Substitutions in a minibinder against an archaeal DNA-binding protein

The target is a DNA-binding protein from Archaea.

Target sequence: MSQAELTREVARRVFASEFNDSTYTFKESDDERAPNYALLPTGDRANRVFAVGTLTETEDVGEDSEYWRGRVVDPTGTFFVYAGQYQPEAASVLRDTETPAYVSVVGKPRTYETEDGTVNVSVRPETISIVDEATRDRWVVETAERTLDRIEEFEAWQDDQEAPESGSTAPTNEYAQMARERYDSPVENYRRDVIEALENVEDVEATA

Starting binder sequence: NFIIDMLEEEIDSALDSMDYREDKIAMLKFELKTASGGRRRELKRQIAENEEKIRGYLAEIQANKAIVAILRNQ

A model of the two together, with the target as the first chain:
């Protein structure tokens, strides 16, 4: 096999609304260092996510040591980003940045269960960078495209499962099967999110 | 560059291991709030063990990032 083709997982582009619904996590081997994946409701696995939005609030919520929470807002919702002593570079960005600011975040999904049993999702950041509005707008368009691609593949898999011919197995969509089994949200919700996000970008460009 | 890609994969793997260990520490600290006696000592020992592993992963990540930076300037 050619060394020119990389096998490393790339960060997934996902809107905050879908990210926050991605509450199921899993590994595909028993190795301690095996990647942890969040299951996207649109039928993919995400070891890392790439998010862009407006950092609207930061707060040190730590008790014994600094533990910074940031709110990063995109057109569909809010990413919650937490950086503690084990993410020193990201924590310094959250500590030192005056809000509001456009930021990009690359990091890993983390789930936690609240006392009432609700599972929430946040980002443990590897990198947080200050970006500009043009970068945010490009990210919205590109994320919309990737989301629509996932939805199309999900719907194709779903239609194939309902076809009269038995034995249709599309292994490339095993994550769509997992998502249908684990989540209640129809993919149409995420199509609606895409439309709303794209309208937001068009409205900003029209008023600029 | 194959070497840079290999080092970046090692960095990603170490980050995954740190995430796992940080979650274990959070669970152990939550239990520690109500623990007493020997259980309390055992929880502190496990927290310290996981923190030592995280320090190892941070050192590995810093070293690999430095090597990547050198190689990209070649």
């Amino acid at each position: 096999m050619s060394q020119a083709e990389l096998t490393r997982e790339v960060a997934r582009r996902v809107f905050a609304s879908e990210f926050n619904d991605s509450t199921y996590t899993f590994k595909e081997s028993d190795d301690e260092r095996a990647p942890n994946y969040a299951l996207l409701p649109t039928g993919d696995r995400a070891n890392r996510v790439f998010a862009v939005g407006t950092l609207t609030e930061t707060e040190d919520v730590g008790e014994d040591s600094e533990y910074w929470r940031g709110r990063v807002v995109d057109p569909t919702g809010t990413f919650f980003v937490y950086a503690g002593q084990y993410q020193p570079e990201a924590a310094s960005v959250l500590r030192d940045t005056e809000t509001p600011a456009y930021v990009s975040v690359v990091g890993k999904p983390r789930t936690y269960e609240t006392e009432d049993g609700t599972v929430n999702v946040s980002v443990r950041p590897e990198t947080i960078s200050i970006v500009d509005e043009a970068t945010r707008d490009r990210w919205v368009v590109e994320t919309a495209e990737r989301t629509l691609d996932r939805i199309e593949e999900f719907e194709a898999w779903q239609d194939d499962q309902e076809a009269p011919e038995s034995g249709s197995t599309a292994p490339t969509n095993e994550y769509a099967q997992m998502a249908r089994e684990r989540y209640d949200s129809p993919v149409e919700n995420y199509r609606r999110d895409v439309i709303e996000a794209l309208e937001n970008v068009e409205d900003v460009e029209a008023t600029a | 560059n194959f070497i840079i890609d290999m080092l970046e994969e090692e960095i990603d793997s170490a980050l995954d291991s740190m995430d796992y260990r940080e979650d274990k520490i959070a669970m152990l600290k939550f239990e520690l709030k109500t623990a007493s006696g020997g259980r309390r000592r055992e929880l502190k020992r496990q927290i310290a063990e996981n923190e030592e592993k995280i320090r190892g992963y941070l050192a590995e990540i810093q070293a690999n990032k430095a090597i990547v930076a050198i190689l990209r300037n070649q």

All structures and binding effects described here are predicted by computation, and none is measured.

Step 1. With the starting design as the reference, is binding preserved in the variant carrying F2->Y in helix 1 and I54->F in helix 2?

Result: No, predicted binding is reduced. In the reference, F2 makes no lasting target contact and I54 rests against target Y86. The variant cannot be placed reliably on the target, so neither substitution can be singled out.

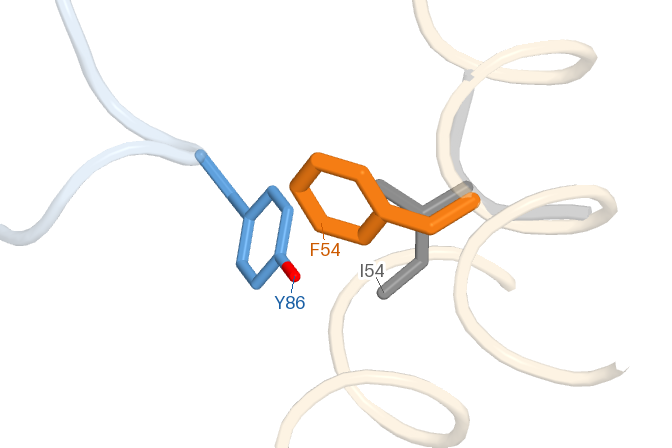
I54->F overlaid on the reference pose beside target Y86, with the old side chain gray, the new one orange and the target blue. These views use one predicted model apiece and draw its polar contacts as dashes; the text goes by what most predictions agree on, which may be fewer bonds.

Step 2. What happens to binding when the binder carries S17->H in helix 1?

Result: Predicted binding stays level. Histidine keeps serine's hydrogen bond to target R33 and also leans against that residue, while binder D19 gains a salt bridge to target K108. The added contacts bring no evident benefit, and the reference stands.

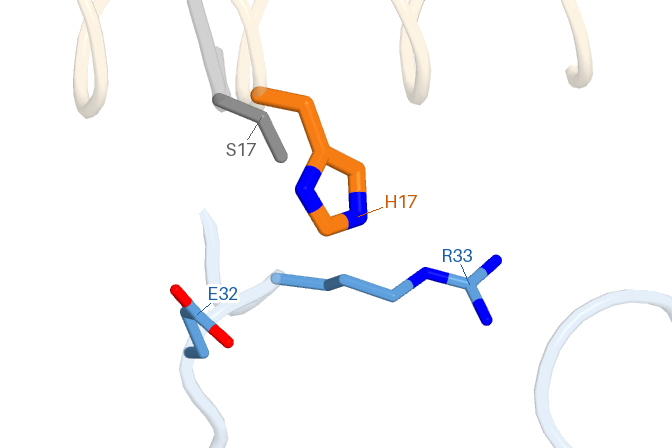
S17->H with target E32 and R33.

Step 3. Do E22->F and D23->F in helix 1 leave affinity intact?

Result: No, predicted affinity drops. Both acids pair with target R124; D23 also pairs with target R110, and E22 contacts target Y86 and Q87. The variant has no dependable pose, plausibly because phenylalanines cannot complement the arginines' positive charge.

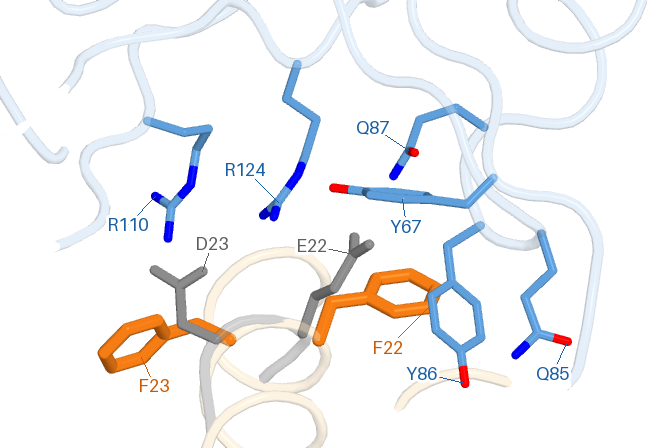
E22->F and D23->F overlaid on the reference pose, with target Y67, Q85, Y86, Q87, R110 and R124.

Step 4. Does combining D16->N in helix 1 with E51->H in helix 2 improve, impair or maintain binding?

Result: It is predicted to improve binding, and this variant becomes the reference. D16 hydrogen-bonds to target N47 and forms a salt bridge with target K108. N16, whose amide both donates and accepts hydrogen bonds, links target K108 and the backbone of target R33. H51 packs against and hydrogen-bonds to target Y86, which E51 only grazes. Either substitution could account for the gain.

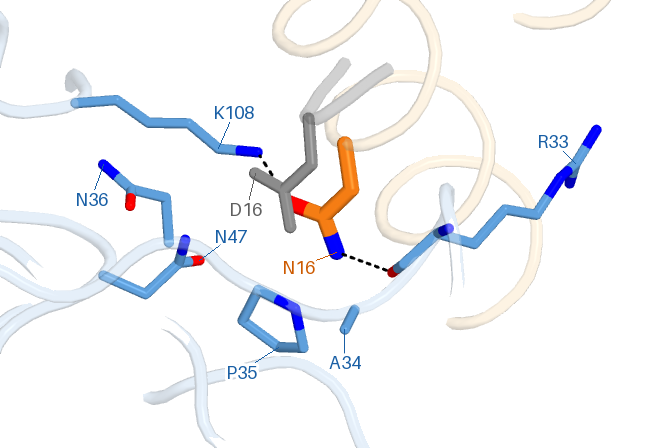
D16->N with target R33, A34, P35, N36, N47 and K108.

Step 5. Is binding preserved with D19->G in helix 1?

Result: Preserved and improved, by prediction, so G19 joins the reference. D19 forms salt bridges with target K108, R110 and R124, whereas glycine hardly reaches R124. Nearby, binder N16 gains a hydrogen bond to target N47. Perhaps fitting the aspartate here and stripping its water costs more than its salt bridges repay.

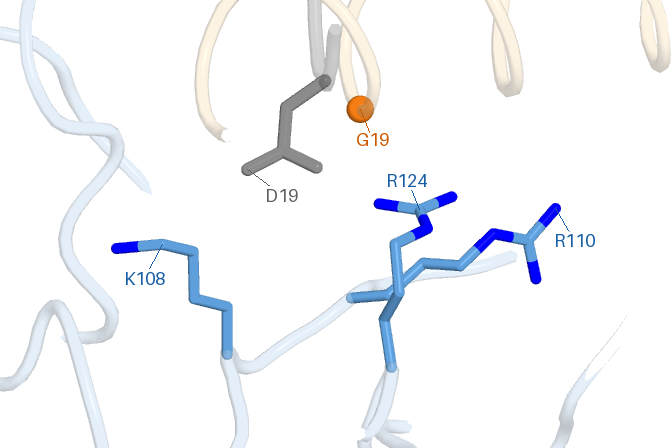
D19->G with target K108, R110 and R124.

Step 6. What happens to binding with E10->D in helix 1?

Result: Binding is expected to stay level. Both acids only brush target R33, so shortening the side chain appears to sacrifice little. The reference keeps E10.

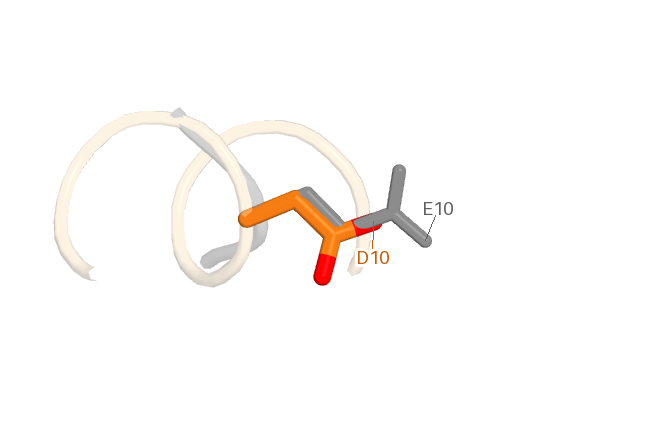
E10->D, with no target residue near enough to draw.

Step 7. Does R21->P in helix 1 leave affinity intact?

Result: No, computed affinity drops sharply. R21 forms a salt bridge with target E32, and the proline variant finds no convincing placement. Proline removes the charge and lacks the backbone NH that helical hydrogen bonding needs, so both lost pairing and a distorted helix may contribute.

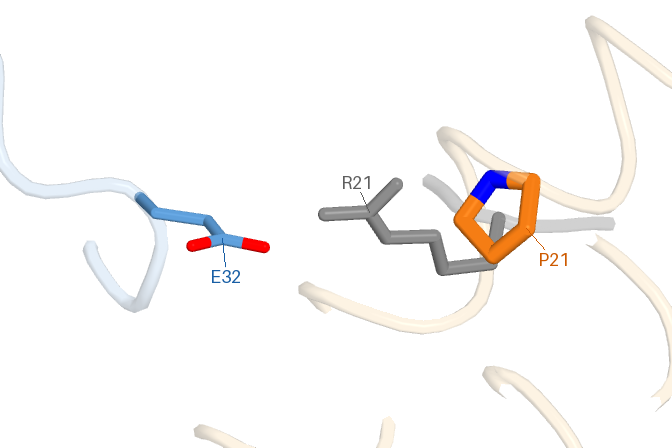
R21->P with target E32.

Step 8. Does L58->V in helix 2 improve, impair or maintain binding?

Result: It is predicted to impair binding. Both side chains only skim target Y86. Elsewhere, binder E9 loses its packing with target L6 and T7, and binder E22 with target R124, although the binder's G19 backbone gains a hydrogen bond to target R110. Valine suits helices less well than leucine, so the effect may be indirect.

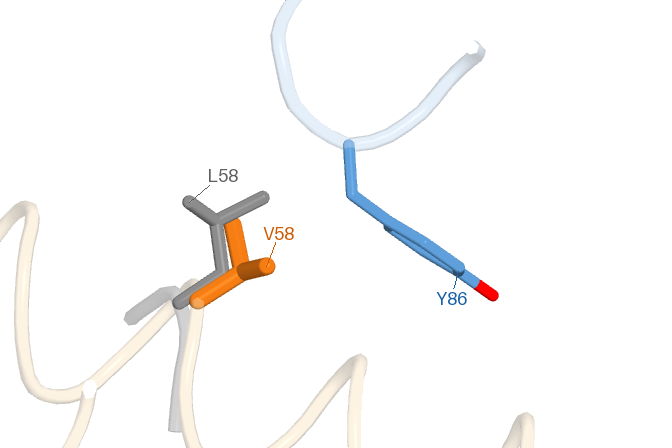
L58->V with target Y86.

Step 9. Is binding preserved with S17->G in helix 1?

Result: Predicted binding is preserved and improved, and G17 enters the reference. Serine now lies against target E32, while glycine makes only faint contact with target E32 and R33. Binder E9 and S13 also lose some packing, so the contacts do not explain the gain.

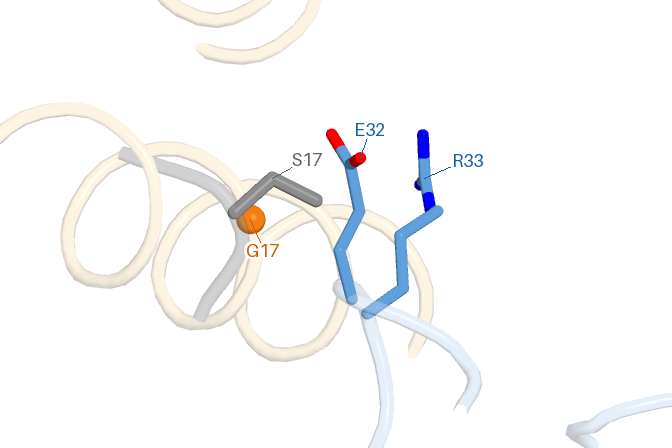
S17->G with target E32 and R33.

Step 10. What happens to binding when helix 1 carries D12->S and N16->Q?

Result: Modelled binding stays level, and the reference is unchanged. S12 trades salt bridges with target R48 and K108 for a hydrogen bond to K108, but also removes a negative charge near target E126. Q16 keeps the hydrogen bond to target N47, loses the one to K108, and bonds to the target backbone at N36 instead of R33. Gains and losses may cancel.

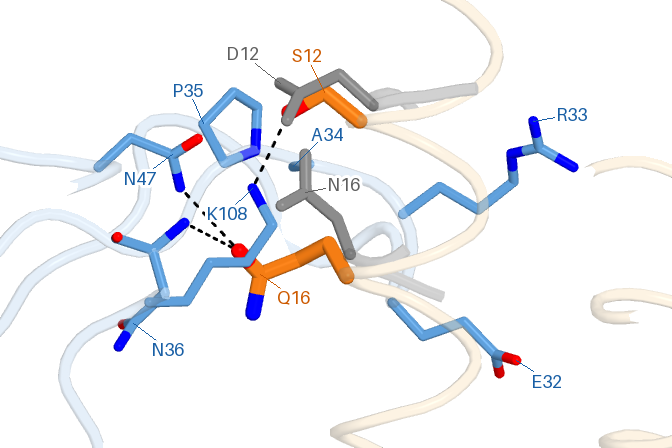
D12->S and N16->Q with target E32 through N36, N47 and K108.

Step 11. Do E9->W and Y20->N in helix 1 leave affinity intact?

Result: Yes, predicted affinity is intact. E9 rests on target R8, and the larger tryptophan also covers target L6 and T7. N20 exchanges tyrosine's packing against target E32 for hydrogen bonds to target K27 and the target backbone at E32 and A34. Binder S13 and N16 lose contacts with target R33, possibly offsetting this. Neither substitution is kept.

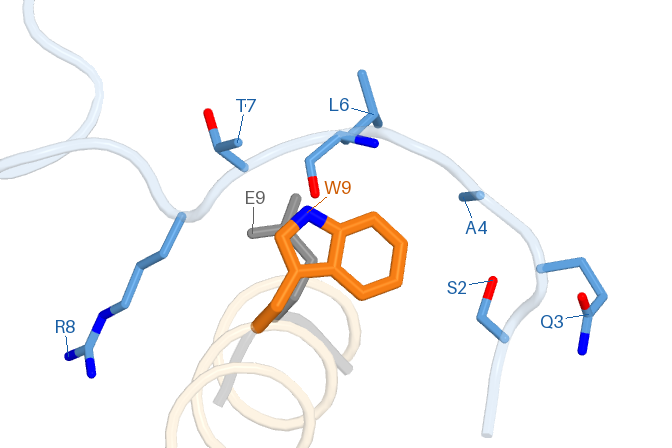
E9->W with target S2, Q3, A4, L6, T7 and R8.

Step 12. Does E8->Y in helix 1 improve, impair or maintain binding?

Result: It is expected to maintain binding. Glutamate scarcely meets target R8 here, while tyrosine settles against target L6. That hydrophobic contact seems to add little, and E8 stays.

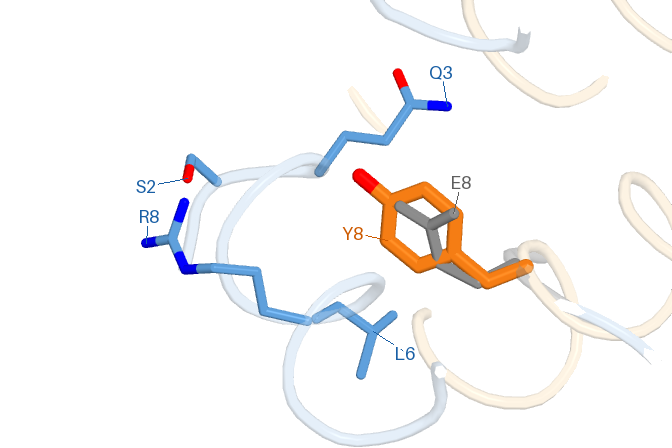
E8->Y with target S2, Q3, L6 and R8.

Step 13. Is binding preserved with E9->R in helix 1?

Result: Yes, predicted binding is essentially preserved. Contact moves from target R8 to target L6, where arginine both packs and hydrogen-bonds to the backbone. Tolerance of a reversed charge suggests a permissive position. The reference retains E9.

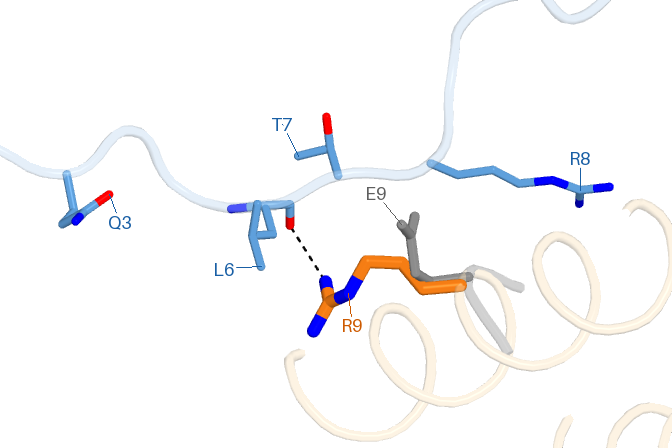
E9->R with target Q3, L6, T7 and R8.

Step 14. What happens to binding with E10->Q in helix 1 and I54->V in helix 2?

Result: Computed binding holds steady. Neutral glutamine gives up the salt bridge that E10 now makes with target R33, and valine, like isoleucine, sits against target Y86. That bridge appears dispensable, but neither substitution is carried forward.

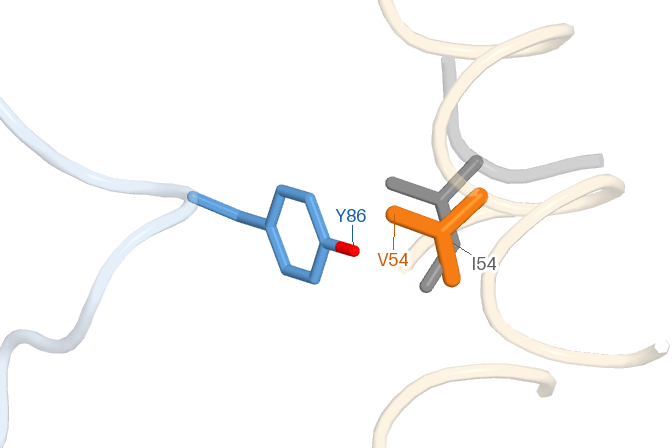
I54->V with target Y86.

Step 15. Does I54->M in helix 2 leave affinity intact?

Result: No, predicted affinity actually increases, and M54 joins the reference. Both residues pack against target Y86, but flexible, unbranched methionine may fit the ring better. Contacts also shift elsewhere, so the cause may not be local: binder E9 gains hydrogen bonds to the target backbone at T7 and R8, while binder E22 loses its hydrogen bond to target Q87 and its packing with target Y86 and R124.

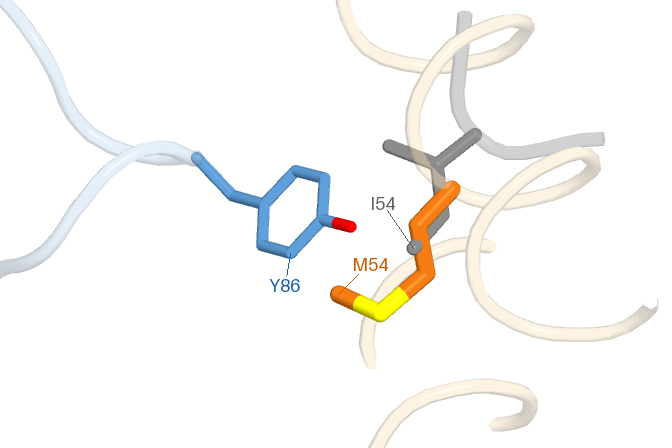
I54->M with target Y86.

Step 16. Does E60->Y in helix 2 improve, impair or maintain binding?

Result: It is predicted to maintain binding. The salt bridge from E60 to target R33 gives way to a glancing contact. New bridges from binder E10 to target R33 and binder K65 to target E89 may compensate. The reference keeps E60.

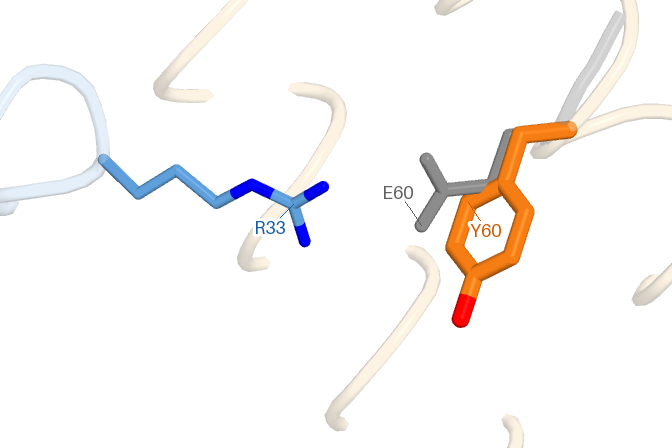
E60->Y with target R33.

Step 17. Is binding preserved with Y57->I in helix 2?

Result: Yes, modelled binding is essentially preserved. Y57 hydrogen-bonds to target E32 and lies against it and target R33, whereas isoleucine only just reaches R33. The tyrosine's contacts therefore seem inessential, though Y57 remains in the reference.

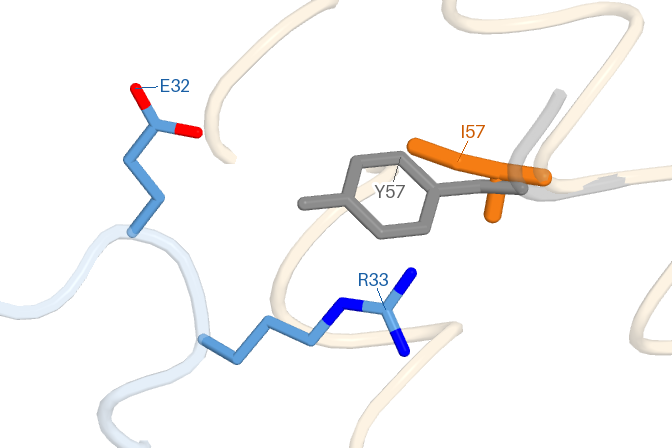
Y57->I with target E32 and R33.

Step 18. What happens to binding when the binder carries G17->E in helix 1?

Result: Predicted binding deteriorates greatly. Glycine has little contact with target E32 and R33, while glutamate packs against R33 and forms a salt bridge with it. However, binder S13 loses its hydrogen bond to that arginine, and binder E9 loses contacts with target T7 and R8. Histidine is tolerated here in step 2, on an earlier reference, so size alone is an unlikely cause; negative charge near target E32 may be responsible.

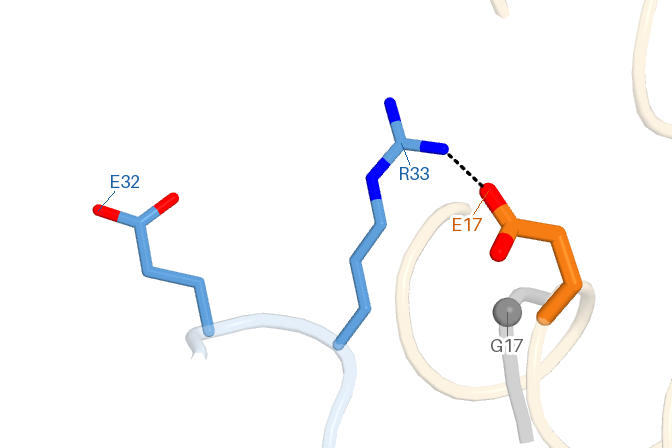
G17->E with target E32 and R33.

The best design is the reference from step 15, carrying D16->N, S17->G, D19->G, E51->H and I54->M. It is predicted to bind far better than the start, with a confidently modelled interface.

Final binder sequence: NFIIDMLEEEIDSALNGMGYREDKIAMLKFELKTASGGRRRELKRQIAENHEKMRGYLAEIQANKAIVAILRNQ

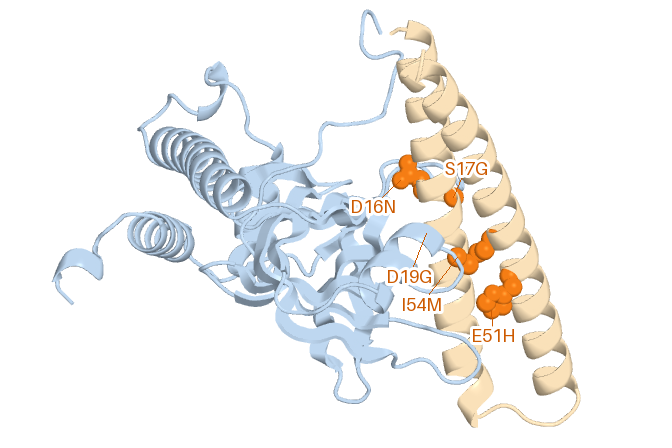
The final complex, with the target pale blue, the binder pale orange and side chains that differ from the start as orange spheres.

The predictions favor a binder whose helix 1 matches the target's charged and polar groups selectively. Positive R21 faces target E32, acidic E22 and D23 face the patch formed by target R110 and R124, and an amide at binder position 16 hydrogen-bonds to target N47 and the nearby loop backbone. Glycine is preferred at binder positions 17 and 19, even over acids that form salt bridges.

On helix 2, the predictions favor surrounding target Y86 with methionine at 54 and leucine at 58. Histidine at 51 may help, though it is tested only together with N16. Binder positions 8, 9, 10, 57 and 60 accept the alternatives tried. The choices to avoid are glutamate at 17, proline at 21, valine at 58, paired phenylalanines at 22 and 23, and F2->Y combined with I54->F.